Nanobody design against a cyanobacterial GNAT family N-acetyltransferase

The target is a GNAT family N-acetyltransferase from Cyanophyceae, possibly a single domain of the full protein.

Target sequence: MEETIRIRAINRQDWDRVLKGFEAQNMQQVLEVVRSDGQKAGTICESQDGKCYVNGHPETDYASLQAAATALMKGEAES

Starting nanobody: EVQLQESGGGLVQAGGSLRLSCAASGSSIRGLSGGWYRQAPGKQREVVAVILGDGITFYVDSVKGRFTISRDNAKNTVYLQMNSLKPEDTAVYYCNVENLGPPRWREWGKGTLVTVSS

Predicted structure:
């Protein structure tokens, strides 16, 4: 069974409200990850230097969106 | 050393379809993550679709229901089926493949141009 997940960019004006553990000025993109049933799986944040994070977890960086998404879907981090 | 070759780009009318292929050589892509990204002139490269090692797929909201990413392990190829194309889909499309390790590596294709005319 194939699960399809949507990625939605969060507008910059909402970043201060959404980000947990990050400064909006240090981010270049904030992406909401939404399951097919509409439930939020989490948020992935990309910093200006190109590293990715799961929102709420600044202690762990990922080299790519795909690495952060993998960690998010494994349940290793959620926010 | 893994090398990626994209194909399937071209000029197509709005409402049309294209299938992009990203053939890998040098290593198996079984269980690896694949992605398609696009870059329109003057814009940043953006994610279009991702397929994770376990087969979960992600799509940017603007292509939902129109594009499908898949991986064919026997052909060592990642695909992007693009249906109901719109002029705003015009971009250079790049594929990548990523092994999260060990050994960790990521490779990009050189890109294939998709032009959608109205």
């Amino acid at each position: 069974m194939e699960e399809t997940i949507r990625i939605r960019a969060i507008n910059r004006q909402d970043w201060d409200r959404v980000l947990k553990g990050f400064e909006a000025q240090n981010m270049q993109q904030v992406l909401e990850v939404v399951r097919s049933d509409g439930q939020k799986a989490g948020t992935i944040c990309e910093s200006q230097d190109g590293k990715c994070y799961v929102n709420g977890h600044p202690e762990t960086d990922y080299a790519s969106l795909q690495a952060a998404a993998t960690a998010l879907m494994k349940g290793e981090a959620e926010s | 050393e893994v090398q990626l070759q994209e194909s399937g780009g071209g000029l197509v009318q709005a409402g049309g379809s294209l299938r992009l292929s990203c053939a890998a050589s040098g290593s198996s892509i079984r269980g690896l993550s694949g992605g398609w990204y696009r870059q329109a002139p003057g814009k940043q490269r953006e994610v279009v679709a991702v397929i994770l090692g376990d087969g979960i797929t992600f799509y940017v909201d603007s292509v939902k229901g129109r594009f499908t990413i898949s991986r064919d392990n026997a052909k060592n190829t990642v695909y992007l089926q693009m249906n109901s194309l719109k002029p705003e889909d015009t971009a250079v499309y790049y594929c990548n493949v990523e092994n999260l390790g060990p050994p960790r590596w990521r490779e990009w294709g050189k890109g294939t141009l998709v032009t959608v005319s109205s």

The site joins the target's N-terminal strand, Glu3 to Arg8, with a helix spanning Leu65 to Lys74 and the loop leading into it. The nanobody's CDR2 pairs with the strand backbone to backbone, while its Ser33, Tyr37 and Asn96 hydrogen-bond to target Gln66 on the helix. Numbering is sequential along each chain and follows no antibody scheme. All structures and binding outcomes here are computed, not measured. Each mutant is made from the baseline, the best design up to that point.

Versus the starting baseline, the p.Ser33Arg/p.Leu52Met mutant is probably a much weaker binder. Binder Ser33 hydrogen-bonds to target Gln66, and Leu52 rests on target Ala69. Both replacements are longer and may crowd the helix, but the mutant has no reliable pose in which to check this.

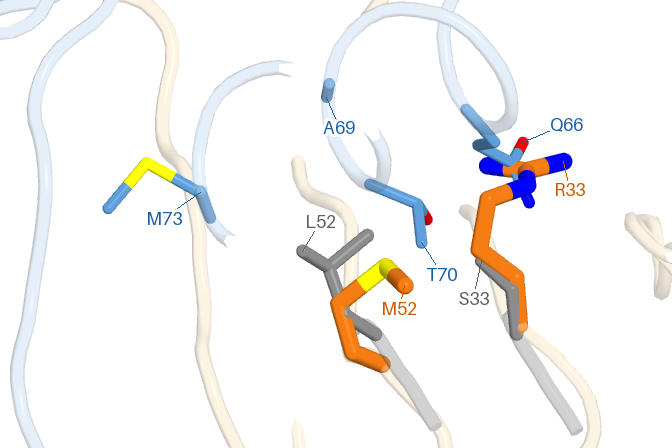
Changes p.Ser33Arg/p.Leu52Met, laid onto the baseline pose near target Gln66 and Ala69, with old side chains gray, new ones orange and target residues blue. These views use one predicted model apiece and draw its polar contacts as dashes; the discussion ignores those that don't recur across predictions.

Against the target, the p.Val50Gln/p.Leu100Asn form is predicted to perform far worse than the baseline. Binder Val50 lies against target Gln66, and Leu100 covers target Ala67 and Thr70. Polar amides are plausibly poor substitutes for these hydrophobic contacts, though again the pose is uncertain.

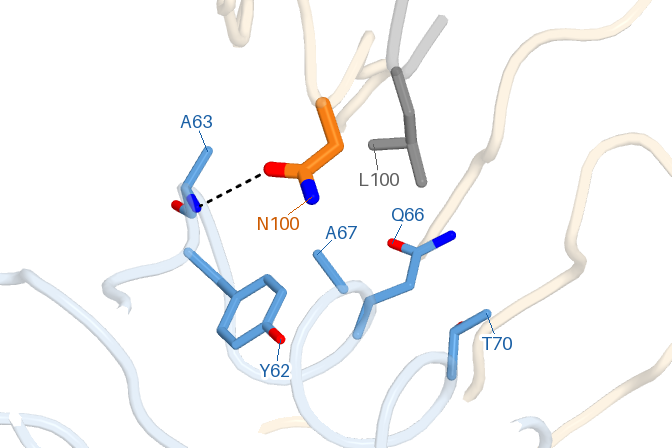
Change p.Leu100Asn near target Gln66, Ala67 and Thr70.

Swapping in p.Phe58Ser/p.Tyr59Phe is expected to leave the nanobody a far weaker binder. Its Phe58 fills a hydrophobic patch formed by target Ile5, Ile7, Val33, Ala69 and Met73, while its Tyr59 lies over target Thr4 and pairs with the strand. Serine would leave that patch largely bare, a possible reason why no dependable pose emerges.

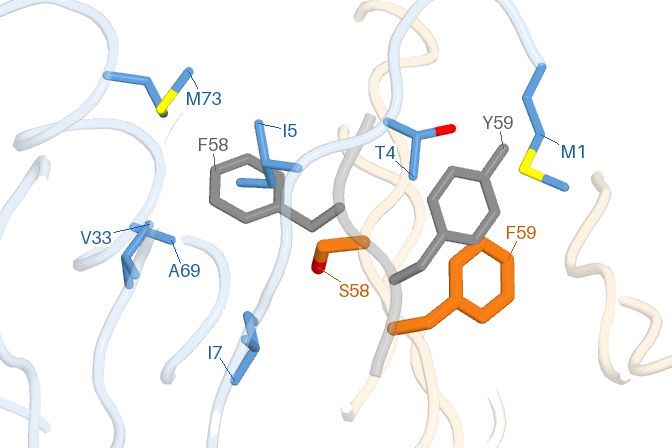
Changes p.Phe58Ser/p.Tyr59Phe near target Thr4, Ile5, Ile7 and Met73.

The pair p.Thr57Tyr/p.Arg104Tyr improves predicted binding. Binder Tyr57 keeps the main-chain pairing with target Glu3 and Ile5, giving up threonine's extra bond to the Glu3 backbone but reaching target Glu2. Binder Tyr104 settles on target Ala63, where arginine had no lasting contact, and binder Gly55 gains a backbone bond to target Glu3. Either ring could help by covering more surface. This mutant becomes the baseline.

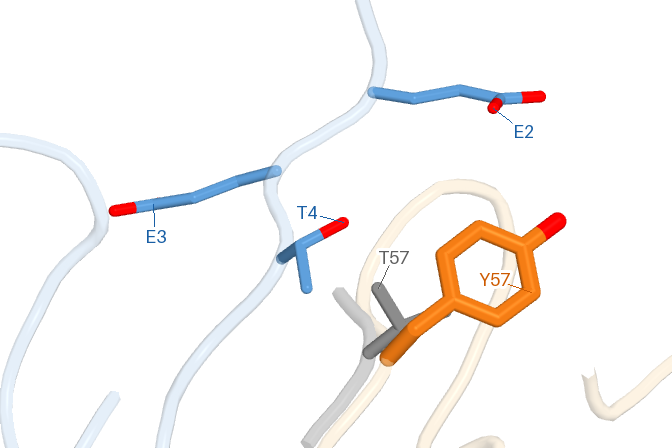
Change p.Thr57Tyr beside target Glu2, Glu3 and Thr4.

Relative to that baseline, p.Tyr59Phe/p.Tyr104Glu probably gives a weaker binder. Binder Phe59 reproduces tyrosine's contacts, but Glu104 only grazes target Ala63, and the bond from binder Gly55 disappears. The lost ring at 104 is a plausible cause, although neither change is tested alone.

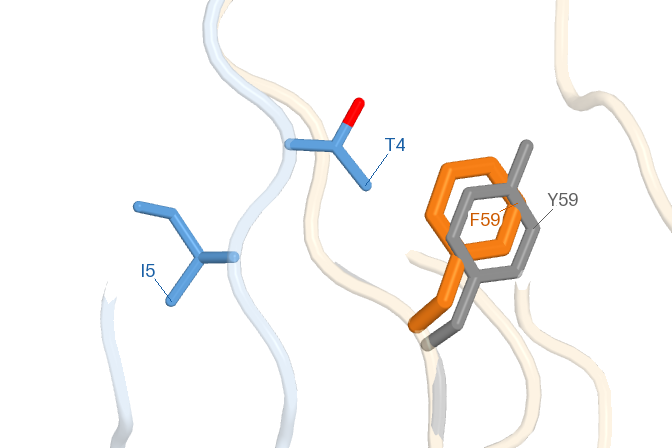
Change p.Tyr59Phe beside target Thr4 and Ile5.

The p.Phe58Ile/p.Tyr59Phe form is predicted to perform better than the baseline. Binder Ile58 retains target Ile5 and Ile7 but no longer reaches target Val33, Ala69 or Met73, and Phe59 behaves as tyrosine did. Binder Asp61 also loses a salt bridge to target Arg8. The contacts do not explain the gain, though a smaller hydrophobic side chain may seat more easily between strand and helix. Both changes are carried forward.

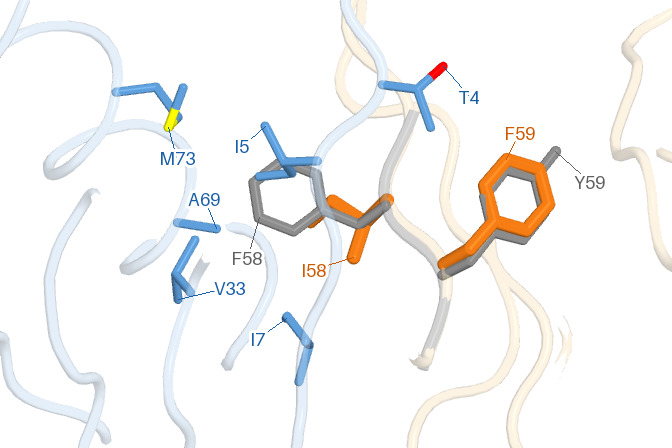
Changes p.Phe58Ile/p.Tyr59Phe with target Thr4, Ile5, Ile7, Ala69 and Met73.

Introducing p.Val50Gln/p.Asn96Ser is expected to leave a much weaker binder. Binder Gln50 stays against target Gln66 and adds a hydrogen bond to it, but the shorter Ser96 loses the one asparagine made. Binder Leu52 also leaves target Ala69. Both mutants carrying Gln50 fare badly, which suggests that this position suits a compact nonpolar residue, though each carries another change.

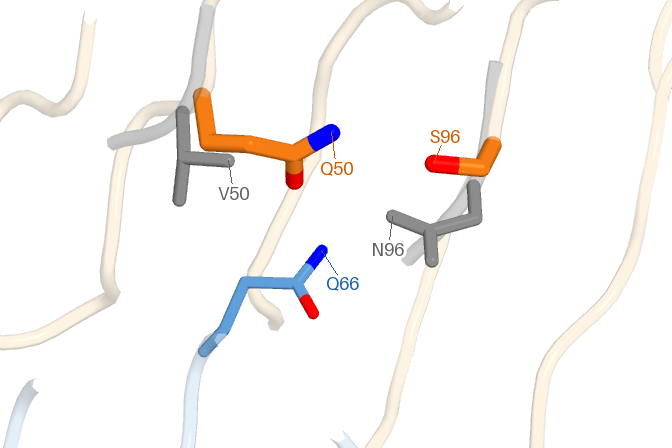
Changes p.Val50Gln/p.Asn96Ser around target Gln66.

The combination p.Leu52Tyr/p.Ile58Phe sharply weakens modelled binding and yields no trustworthy pose. In the baseline, binder Leu52 touches target Gln66 and Ala69, and Ile58 touches target Ile5 and Ile7. Phe58 was accommodated in earlier designs, so suspicion falls on the bulk of Tyr52, or on two rings competing for space.

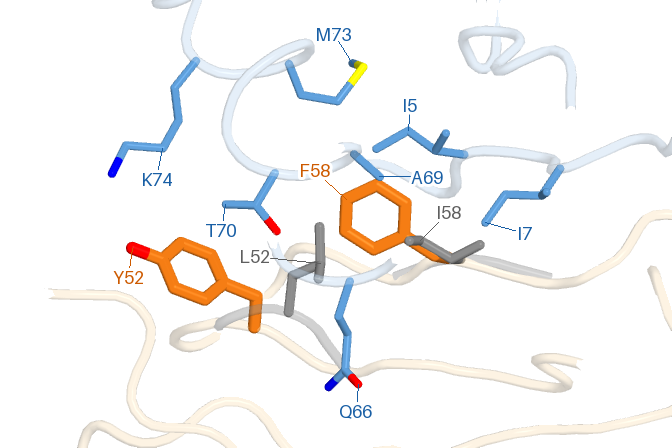
Changes p.Leu52Tyr/p.Ile58Phe near target Ile5, Ile7, Gln66 and Ala69.

Compared with the baseline, the p.Ser33Thr/p.Gly55Arg mutant is probably a far weaker binder. Binder Thr33 still hydrogen-bonds to target Gln66, and Arg55 keeps the backbone bond to target Glu3. Only the contact of binder Gln44 with target Gln28 goes, which hardly explains the drop. The CDR2 turn may need backbone angles that glycine adopts most easily.

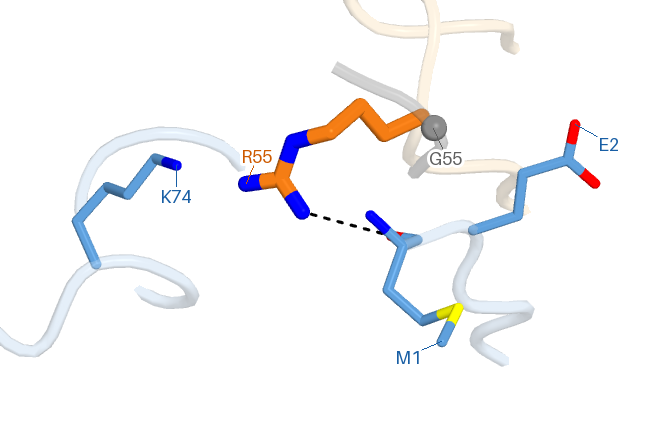
Change p.Gly55Arg near target Met1, Glu2 and Lys74.

The p.Tyr57Asn/p.Phe59Tyr form is predicted to do worse than the baseline. Both binder positions keep their strand pairing, and Tyr59 still covers target Thr4, but Asn57 lacks the ring's contact with target Glu2. Binder Val47 and Leu52 also lose target Ile7 and Ala69, respectively. Intact backbone bonds appear insufficient to preserve the fit.

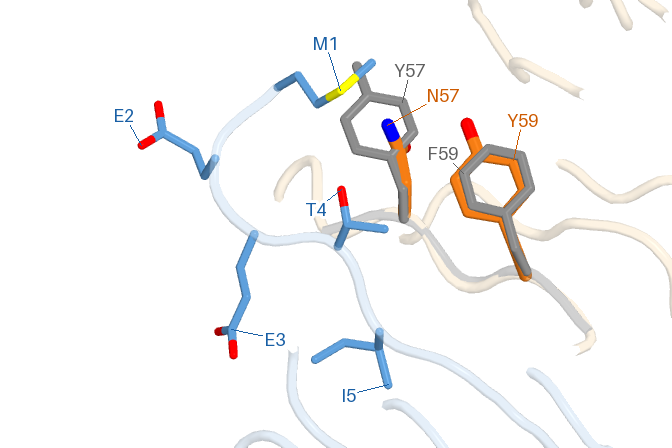
Changes p.Tyr57Asn/p.Phe59Tyr along target Glu2 to Ile5.

Substituting p.Tyr57Leu/p.Phe59Tyr is expected to leave the nanobody a weaker binder. Strand pairing survives, but binder Leu57 also misses target Glu2, and Leu52 lifts away from target Gln66 and Ala69. Hydrophobicity alone seems not to replace the tyrosine at 57, although Tyr59, shared with the previous mutant, could contribute.

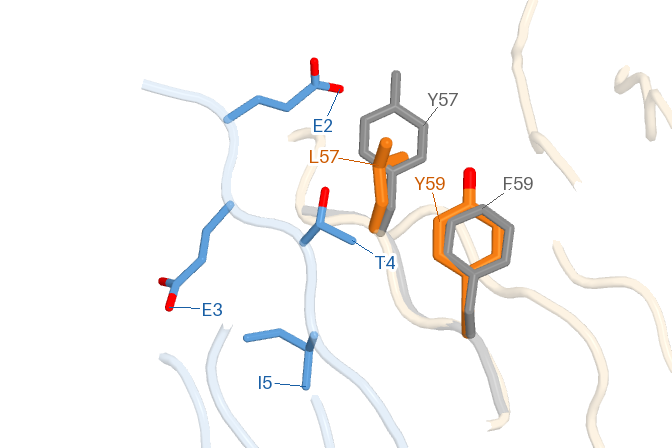
Changes p.Tyr57Leu/p.Phe59Tyr along target Glu2 to Ile5.

Together, p.Tyr57Leu/p.Arg106Lys weaken predicted binding. Binder Leu57 trades target Glu2 for Thr4, while Lys106 bonds to the backbone of target Ala63, which arginine only brushed. Binder Glu98 gains a hydrogen bond to target Gln66, but Ser33 and Gly55 lose their bonds to the target. With Phe59 retained this time, the case for tyrosine at 57 grows.

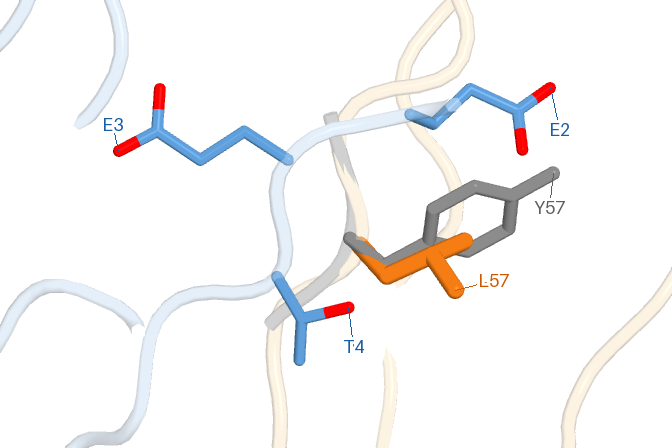
Change p.Tyr57Leu beside target Glu2, Glu3 and Thr4.

Versus the baseline, p.Gly55Val/p.Glu98Ser probably makes a much weaker binder. Binder Val55 keeps the bond to target Glu3 and adds contact with Glu2, while Ser98 preserves glutamate's contacts with target Ser64 and Gln66. Elsewhere, binder Ser33 loses its bond to target Gln66, and binder Asp61 switches its salt bridge from target Arg6 to Arg8. These shifts explain little, but branched valine could strain a turn suited to glycine.

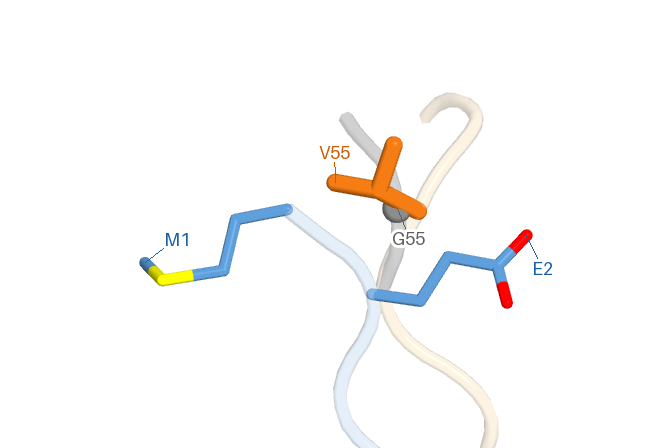
Change p.Gly55Val beside target Met1 and Glu2.

Against the target, the p.Ile58Leu/p.Pro103Asp form is predicted to outperform the baseline. Binder Leu58 contacts the same target Ile5 and Ile7, and neighbouring Ile56 now reaches Ile5 too. Neither proline nor aspartate at binder position 103 holds a stable contact. Leucine may fit the patch better, or aspartate may alter the CDR3 loop; the two cannot be separated. This is the new baseline.

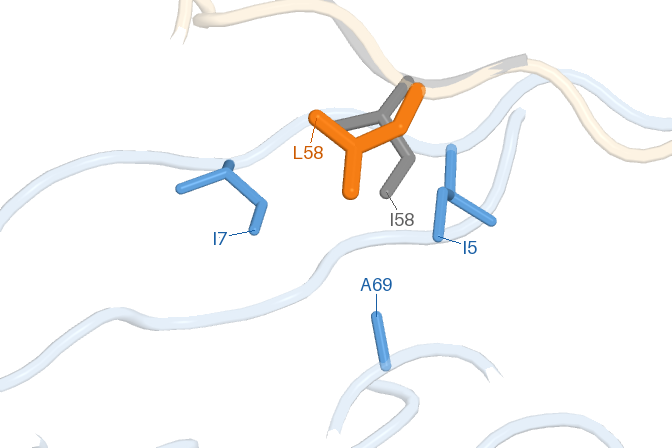
Change p.Ile58Leu with target Ile5, Ile7 and Ala69.

Swapping in p.Ile56Met/p.Phe59Trp is expected to leave a far weaker binder. Binder Met56 keeps isoleucine's contacts with target Ile5 and Met73, and Trp59 extends beyond target Thr4 to Arg6. However, binder Lys64 loses target Arg6, Leu52 loses target Ala69, and Gly55 loses its backbone bond. The larger ring or the more flexible methionine may disturb how CDR2 sits.

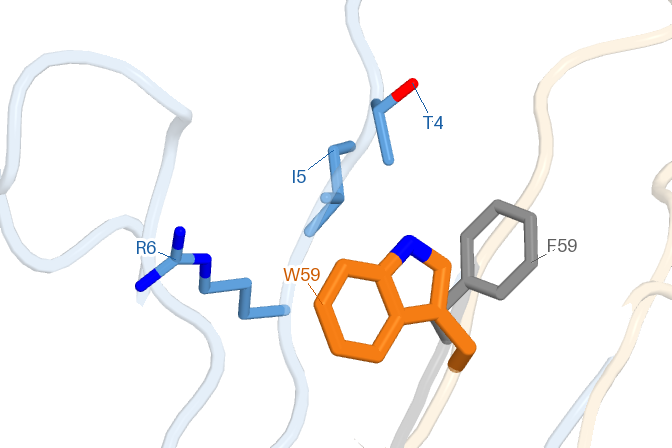
Change p.Phe59Trp beside target Thr4, Ile5 and Arg6.

The changes p.Tyr57Phe/p.Leu58Asp greatly weaken modelled binding. Binder Phe57 and Asp58 only skim the strand that their predecessors gripped, and binder Gly55 and Phe59 lose backbone bonds to target Glu3 and Ile5. A carboxylate facing the target's isoleucines is the likelier culprit, so this says little about the hydroxyl at 57.

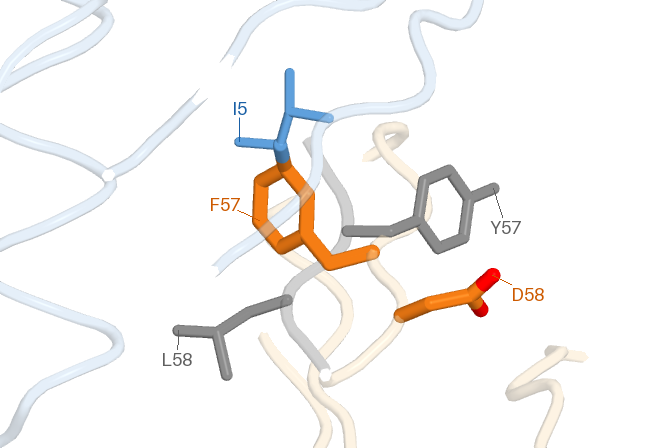
Changes p.Tyr57Phe/p.Leu58Asp near target Ile5, with the baseline binder laid onto the mutant's pose.

Next to the baseline, the p.Ile56Trp/p.Leu58Thr mutant is probably a much weaker binder. Binder Trp56 gives up target Ile5 and Met73 and merely brushes Glu3, while Thr58 loses target Ile7 and scarcely meets Ile5. Backbone bonds from binder Gly55 and Asp61 vanish too. An oversized residue and a small polar one together appear to unseat the strand pairing.

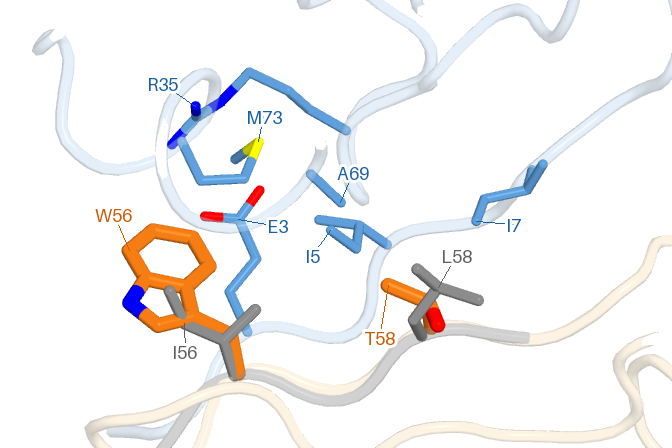
Changes p.Ile56Trp/p.Leu58Thr near target Glu3, Ile5, Ile7 and Met73.

The best design overall carries p.Thr57Tyr/p.Phe58Leu/p.Tyr59Phe/p.Pro103Asp/p.Arg104Tyr relative to the start. It is predicted to bind far better than the starting nanobody, with a confidently modelled interface.

Final sequence: EVQLQESGGGLVQAGGSLRLSCAASGSSIRGLSGGWYRQAPGKQREVVAVILGDGIYLFVDSVKGRFTISRDNAKNTVYLQMNSLKPEDTAVYYCNVENLGPDYWREWGKGTLVTVSS

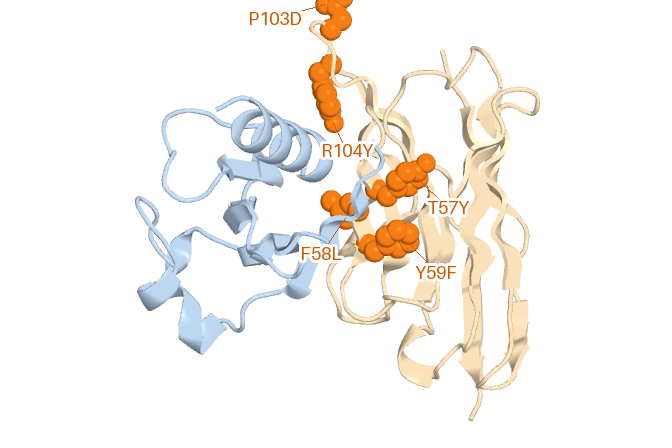
The final complex, with the target pale blue, the binder pale orange and side chains that differ from the start as orange spheres.

For this target, the predictions favor a CDR2 that pairs with the backbone of target Glu3, Ile5 and Ile7 and covers the adjacent hydrophobic patch. On the binder, that means glycine at 55, isoleucine at 56, tyrosine at 57 against target Glu2, leucine or isoleucine at 58, and phenylalanine at 59 over target Thr4, with Asp61 bridging to target Arg6. At the helix, they favor surrounding target Gln66 with hydrogen bonds from binder Ser33, Tyr37 and Asn96 and nonpolar contacts from Val50, Leu52 and Leu100. Binder Glu98 bonds to target Ser64, and a ring at 104 covers target Ala63.

The predictions disfavor polar or charged residues at binder position 58, any tested replacement of Gly55, tryptophan at 56 or 59, longer side chains at 52, and amides at 50 or 100. Because every mutant pairs two changes, these preferences for individual positions remain inferences.